# Side-chain swaps in a minibinder for threonine–tRNA ligase

The target is threonine–tRNA ligase from Gammaproteobacteria.

Target sequence: MPIVTLPDGSQRSFDEPLSIMQLAESIGTGLAKACVAGRIDGELVDAADIIDHDAEVAIITARDPEGWTSFVTPAPT

Starting binder: DPSGYSYLEVLIKNRKGEEYRFRLEVTKGYMYIRLQSPKEPEPYENRFGNARPIDSEARRRRMLEKLLRIALRLVDRLAQ

Folding the sequences together gives this model.
């Protein structure tokens, strides 16, 4: 029964393990339509990857560049 | 693989004629996708990748596979 913590601090609980795409669908169809990836506890994952434990999860979309910057680690330049 | 930096750049033009570019960038410890747009002068601010340095070959291979899958979804989403 995963409890997903979103970047705004809100939590959603689910009866069964779910994919990043399914989480996006539960939030909204526009988000799901744009979803390309996610982060589970800060680690980059594909949109088809499964959330099977309580985790901090973020959704990465093609159309939200601000979401892109919030998930980028400070890599050496 | 070169000794610390490689990239692949992808150009996408959607049905409205808008162009998007992104790079898949790979270094020794990090892999990320960086969005580059003709309209945006700062493409290096729009990127996402692993949160902590890659510290094993198994994790490196797994992350590369994920990055490639993500890149394919990105192409699909941007080409619409």
């Amino acid at each position: 029964m995963p409890i997903v913590t979103l970047p705004d601090g809100s939590q959603r609980s689910f009866d069964e393990p779910l994919s990043i795409m399914q989480l996006a669908e539960s939030i909204g169809t526009g988000l799901a339509k744009a979803c390309v990836a996610g982060r589970i506890d800060g680690e980059l994952v594909d949109a088809a990857d499964i959330i099977d434990h309580d985790a901090e999860v973020a959704i990465i979309t093609a159309r939200d560049p601000e979401g892109w910057t919030s998930f980028v680690t400070p890599a050496p330049t | 693989d070169p000794s610390g930096y490689s990239y692949l750049e992808v150009l996408i033009k959607n049905r409205k004629g808008e162009e998007y570019r992104f790079r898949l960038e790979v270094t020794k410890g990090y892999m990320y996708i960086r969005l580059q747009s003709p309209k945006e002068p700062e493409p290096y601010e729009n990127r996402f990748g692993n949160a902590r340095p890659i510290d094993s070959e198994a994790r490196r291979r797994r992350m590369l596979e994920k990055l490639l899958r993500i890149a394919l979804r990105l192409v699909d989403r941007l080409a619409q």

However plausible they look, all structures and binding effects here are computed, not measured.

1. The binder's Ile33, on strand 3, grazes the target's Trp68. Is any binding penalty predicted for I33V? Yes, a penalty, so the starting design remains the incumbent. The variant has no reliably modelled pose. Valine is one carbon smaller and may leave a packing gap, though so faint a contact hardly explains the loss.

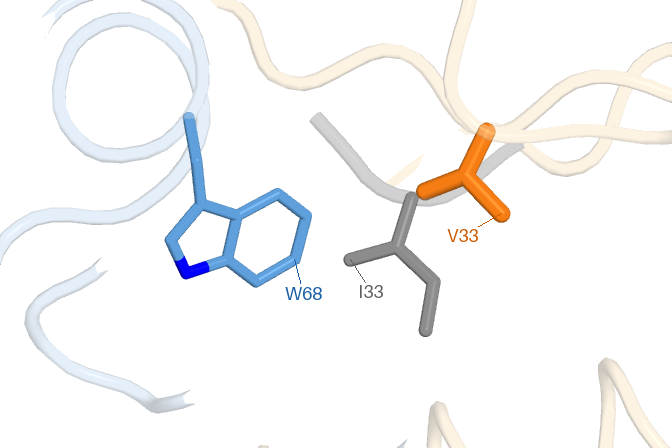
I33V beside the target's Trp68, with the old side chain gray, the new one orange and the target blue. Each close-up shows one of several predicted models, with close polar atoms joined by dashes; the text follows the consensus of the predictions, so the two can differ.

2. On binder strand 4, Asn46 brushes the target's Pro65, Trp68 and Thr69, while its neighbour Arg47 brushes the target's Trp68, Thr69 and Val72. Is N46M with R47L favourable or unfavourable for predicted binding? Neither; it looks neutral, and the incumbent stays. In a shifted pose, the methionine skims the target's Ile60, Thr61 and Trp68, and the leucine finds no lasting partner. Binder Met31 gains the target's Leu44 while binder Arg77 loses the target's Val36, perhaps an even trade.

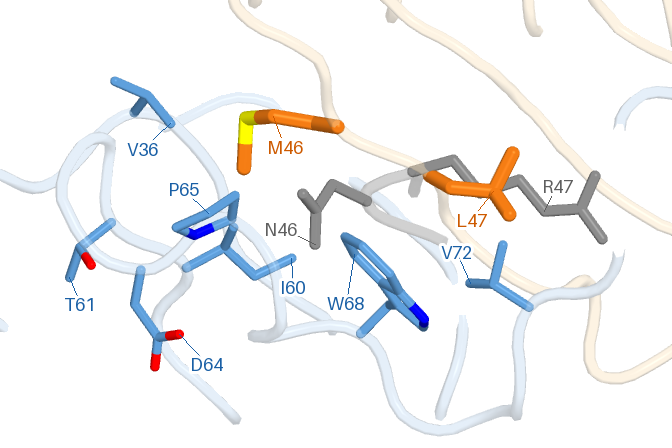
N46M and R47L, with target residues including Ile60, Thr61, Pro65 and Trp68.

3. Leu74, on the binder's helix, rests against the target's Val36 and Ala62. Is it true, as a colleague thinks, that L74Y weakens predicted binding? Yes, and the swap is dropped. No dependable pose emerges; tyrosine is plausibly too bulky or polar for this small nonpolar patch.

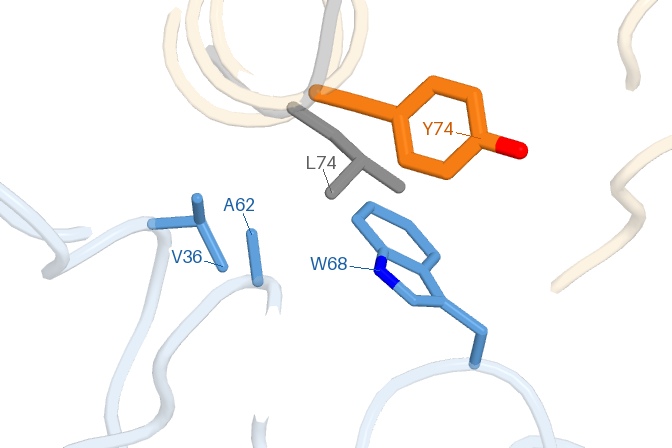
L74Y with the target's Val36, Ala62 and Trp68.

4. The binder's Ile33 lightly touches the target's Trp68. In the binder's helix, Arg73 lies against the target's Val36 and Ala47 and forms a salt bridge with its Asp46. Do I33Y and R73N together carry a predicted penalty? They do, and neither is kept. The binder cannot be placed with confidence. Asparagine lacks arginine's reach and charge, and tyrosine may crowd the strand, but either swap could be responsible.

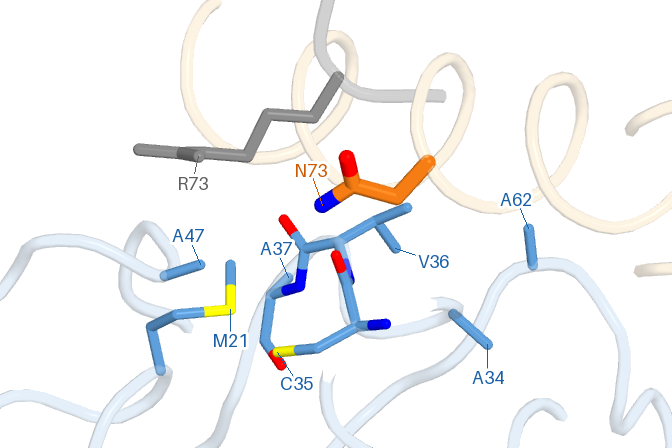
R73N laid onto the incumbent's pose, near the target's Cys35, Val36 and Ala47.

5. The binder's Asn46 only skims the target's Pro65, Trp68 and Thr69. Is N46M alone favourable or unfavourable? Neither; predicted binding is about the same, and the incumbent stands. The pose shifts, setting the new methionine against the target's Trp68 and binder Met31 against the target's Leu44. Losses may cancel these gains, as binder Phe48 and Ile70 leave the target's Trp68 and Asp46, respectively.

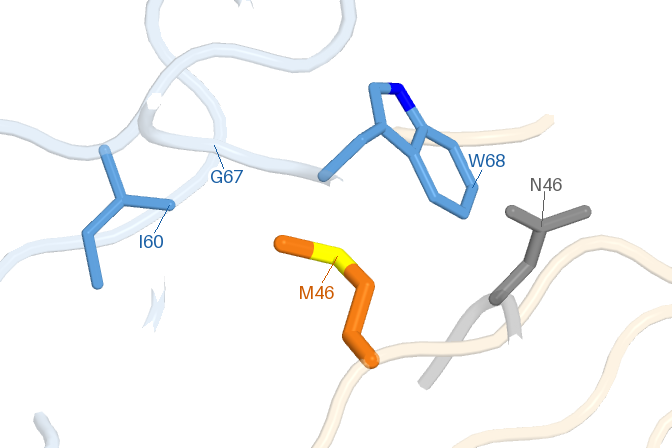
N46M with the target's Ile60, Gly67 and Trp68, the old binder laid onto the new pose.

6. Arg77, late in the binder's helix, hydrogen-bonds to the target's backbone at Lys33 and Cys35 and contacts its Ala34, Val36 and Ala62. A colleague expects R77V to bind more poorly; do the predictions agree? No, they show stronger binding, and this variant becomes the incumbent. The valine touches only the target's Val36. Binder Arg73 trades the target's Asp46 and Ala47 for hydrogen bonds to its Ala32 and Cys35 backbone, binder Arg69 takes over the salt bridge, and binder Leu74 loses the target's Ala62. A compact side chain may give the neighbouring arginines room to rearrange.

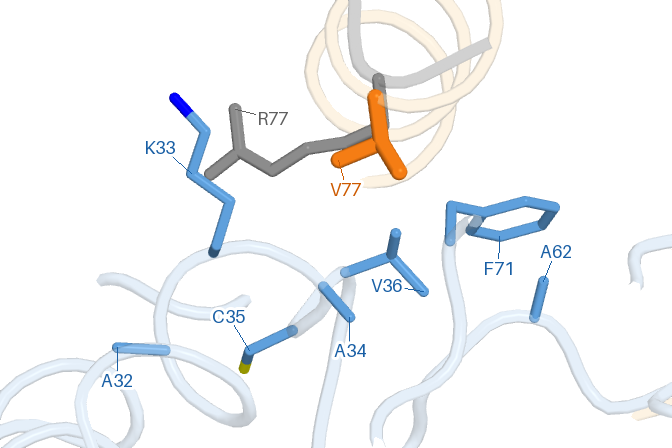
R77V with target residues including Ala32, Lys33, Cys35 and Val36.

7. The binder's Asn46 now has no stable partner, while Arg59, in its helix, forms a salt bridge with the target's Glu43. Is there any penalty for N46M with R59I? None; the predicted bonus is large, and both swaps are carried forward. The pose shifts, and the methionine settles on the target's Val36 and Pro65, while the isoleucine makes no lasting contact. Binder Met31, Ala51 and Leu74 gain the target's Leu44, Gly42 and Ala62, respectively, and binder Leu35 leaves the target's Trp68. Broader nonpolar packing may explain the gain. Neither swap earns sole credit, since N46M alone is neutral in an earlier design and R59I is not isolated.

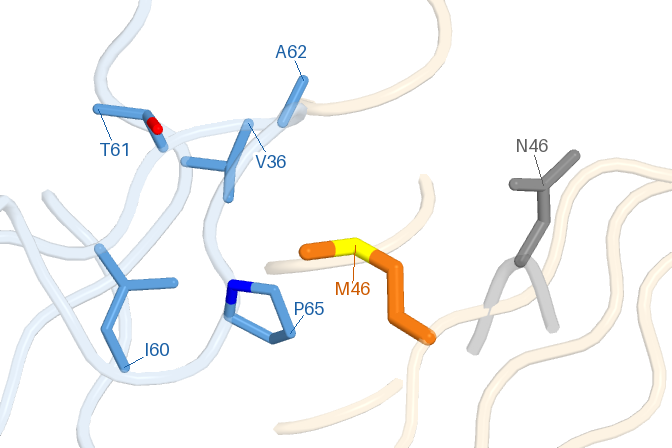
N46M near the target's Val36, Ile60 and Pro65, the old binder laid onto the new pose.

8. Val10, on binder strand 1, has no persistent contact with the target. Is V10G favourable or unfavourable for predicted binding? Favourable, and it joins the incumbent. The glycine has no partner either, though binder Gln80 gains a hydrogen bond to the target's Lys33 backbone. The effect is presumably indirect; local contacts do not explain it.

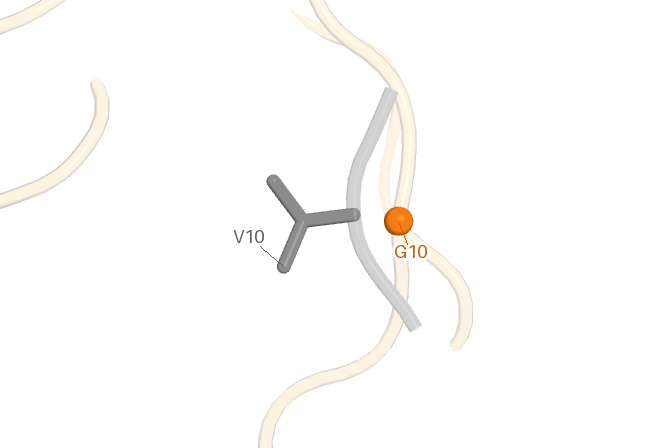
V10G, with no target residue close enough to draw.

9. Gly49, on binder strand 4, makes a backbone hydrogen bond to the target's Arg39. Does G49L weaken binding, as a colleague suspects? No, predicted binding is comparable, and the incumbent stays. The bond survives, probably because it needs no particular side chain.

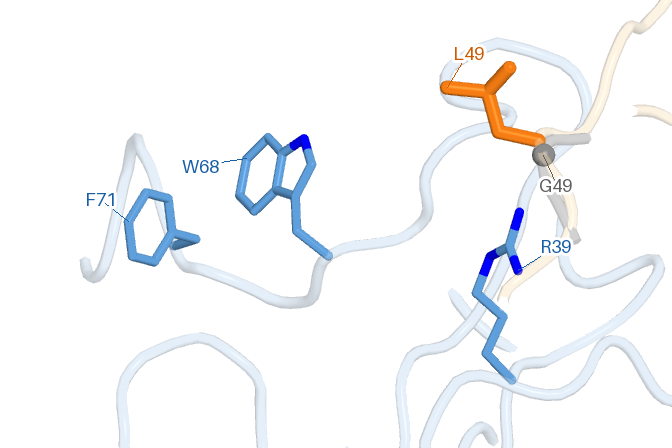
G49L with the target's Arg39, Trp68 and Phe71.

10. Binder Gly49 bonds to the target's Arg39, and binder Val77 now rests on the target's Ala34 and Val36. Is any penalty predicted for G49N with V77I? Yes, a large one, and both are discarded. The asparagine keeps the backbone bond, but the isoleucine holds only the target's Ala34. Binder Ile70 picks up the target's Val36, and binder Gln80 loses its bond to the target's Lys33. Since position 49 tolerates leucine, crowding at the helix end is a reasonable suspect, although asparagine could do its own harm.

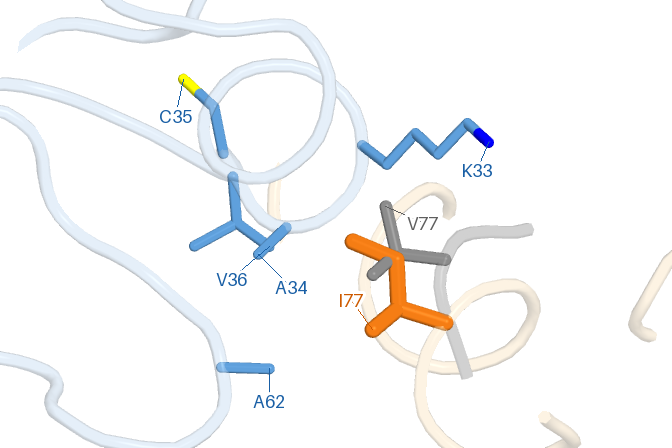
V77I with target residues including Lys33, Ala34 and Val36.

11. The binder's Arg47 now lacks a regular partner on the target. Does R47N help or hurt predicted binding? Neither, and it is not adopted. The asparagine just reaches the target's Glu66, apparently too lightly to matter.

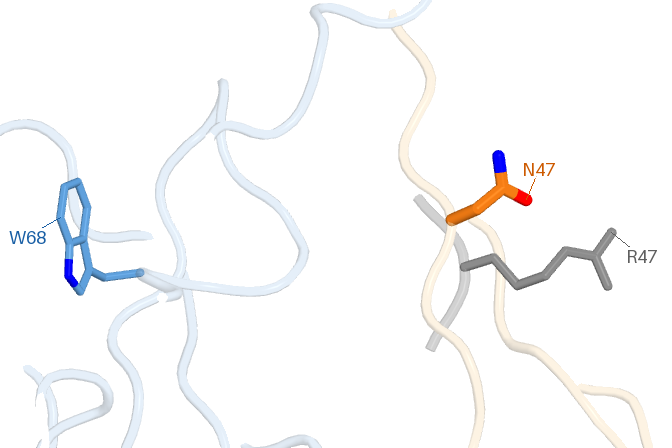
R47N beside the target's Trp68.

12. Phe48, on binder strand 4, sits against the target's Leu44 and Ile60. Is a colleague justified in expecting poorer binding from F48L? No, the prediction is comparable, and the incumbent holds. Leucine keeps both contacts, and binder Met63 also reaches the target's Leu44. This patch seems to need nonpolar bulk more than an aromatic ring.

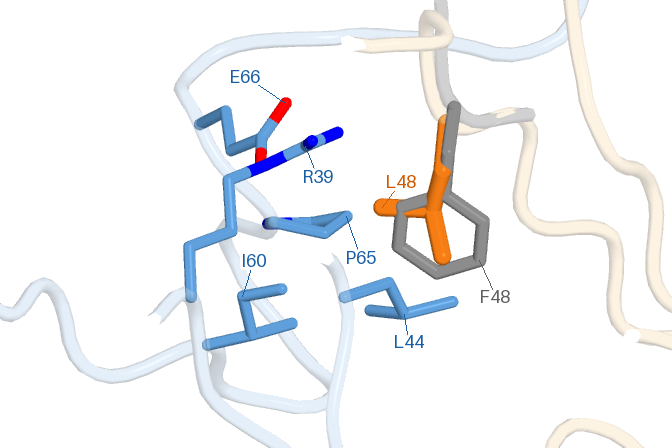
F48L near the target's Arg39, Leu44 and Ile60, the old binder laid onto the new pose.

13. This round returns to the binder's unpartnered Arg47. Is there any predicted penalty for R47V? None, and no bonus either, so arginine stays. Valine also finds no lasting contact, suggesting that this side chain contributes little to the interface.

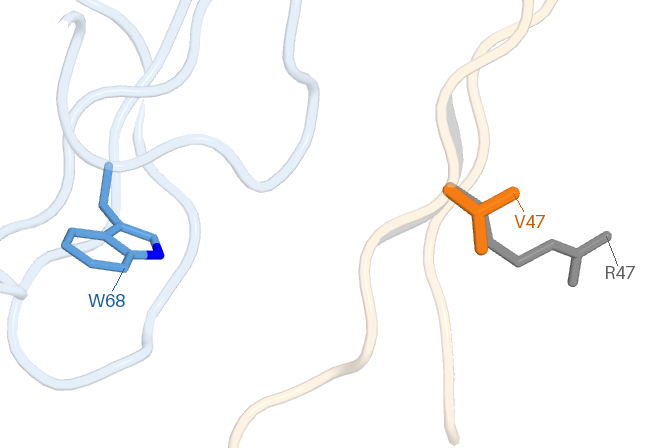
R47V beside the target's Trp68.

14. Arg69, in the binder's helix, leans on the target's Asp46. Is R69K favourable or unfavourable? It is predicted to be neutral and is left aside. Lysine keeps the contact, and binder Lys66 adds a salt bridge to the same aspartate. Either long, positive side chain seems to suit this acidic spot.

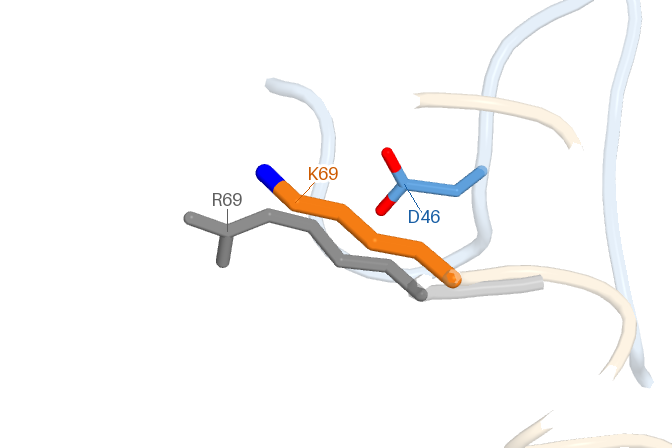
R69K beside the target's Asp46.

15. Lys66, also in the binder's helix, touches the target's Val45 and forms a salt bridge with its Asp49. Is it true, as a colleague supposes, that K66M binds more poorly? No, modelled binding is similar, and lysine is retained. Methionine gives up the bridge but lies against the target's Leu44 and Val45, which may compensate.

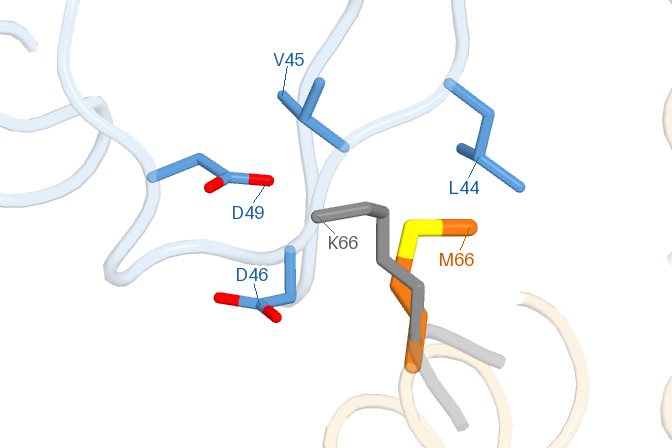
K66M with the target's Leu44, Val45, Asp46 and Asp49.

16. Binder Lys66 engages the target's Val45 and Asp49, and binder Val77 the target's Ala34 and Val36. Do K66F and V77R together cost any predicted binding? Yes, a great deal, and the incumbent stays. No trustworthy pose results. Restoring arginine undoes the favourable swap of round 6, and a rigid ring may fit poorly in place of lysine, but their shares cannot be separated.

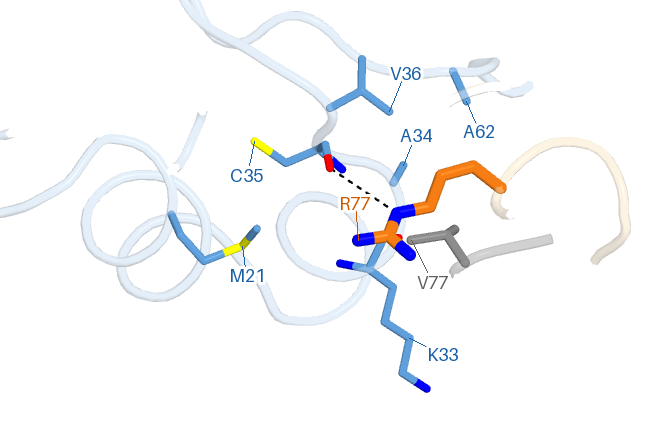
V77R with target residues including Lys33, Ala34, Cys35 and Val36.

17. The binder's Lys66 still meets the target's Val45 and Asp49. Is K66W alone favourable or unfavourable for predicted binding? Strongly unfavourable, and it is rejected. The variant has no reliable pose. Because methionine is tolerated here, tryptophan's bulk and rigidity are likelier causes than the lost charge.

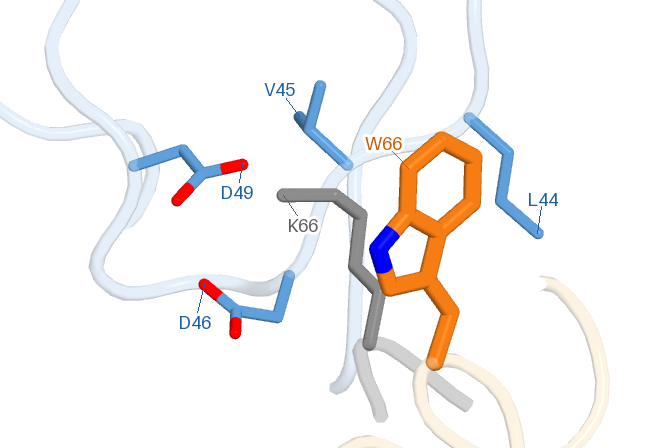
K66W with the target's Leu44, Val45, Asp46 and Asp49.

The best design overall is the incumbent from round 8. It carries V10G, N46M, R59I and R77V, has a confidently modelled interface, and is predicted to bind far better than the start.

Final binder: DPSGYSYLEGLIKNRKGEEYRFRLEVTKGYMYIRLQSPKEPEPYEMRFGNARPIDSEAIRRRMLEKLLRIALRLVDVLAQ

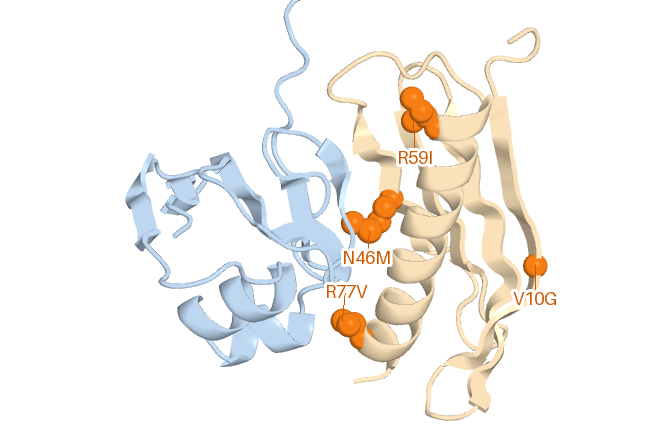
The final complex, with the target pale blue, the binder pale orange and side chains that differ from the start as orange spheres.

The predictions favour a binder that covers the target's nonpolar patches with well-fitted side chains. From the binder's strands, Met31 meets the target's Leu44, and phenylalanine or leucine at 48 covers the target's Leu44 and Ile60. From its helix, Ile70, Leu74 and a compact Val77 cover the target's Ala34, Val36, Ala37, Leu44 and Ala62. Binder Met46 and Ile59 are favoured as a pair, and Gly10 seems to help indirectly.

Polar contacts complete the modelled interface. Binder Arg73 hydrogen-bonds to the target's backbone at Ala32, Lys33 and Cys35, while binder Tyr44 and Gln80 bond to the backbone of the target's Ala62 and Lys33, respectively. The binder's backbone at 49 holds the target's Arg39. Near the target's Asp46 and Asp49, long, flexible binder side chains fit: arginine or lysine at 69, and lysine or methionine at 66. Binder position 47 is permissive.

The predictions disfavour tryptophan at binder position 66, tyrosine at 74, arginine at 77 and valine at 33. They also argue against the pairs I33Y with R73N, G49N with V77I, and K66F with V77R.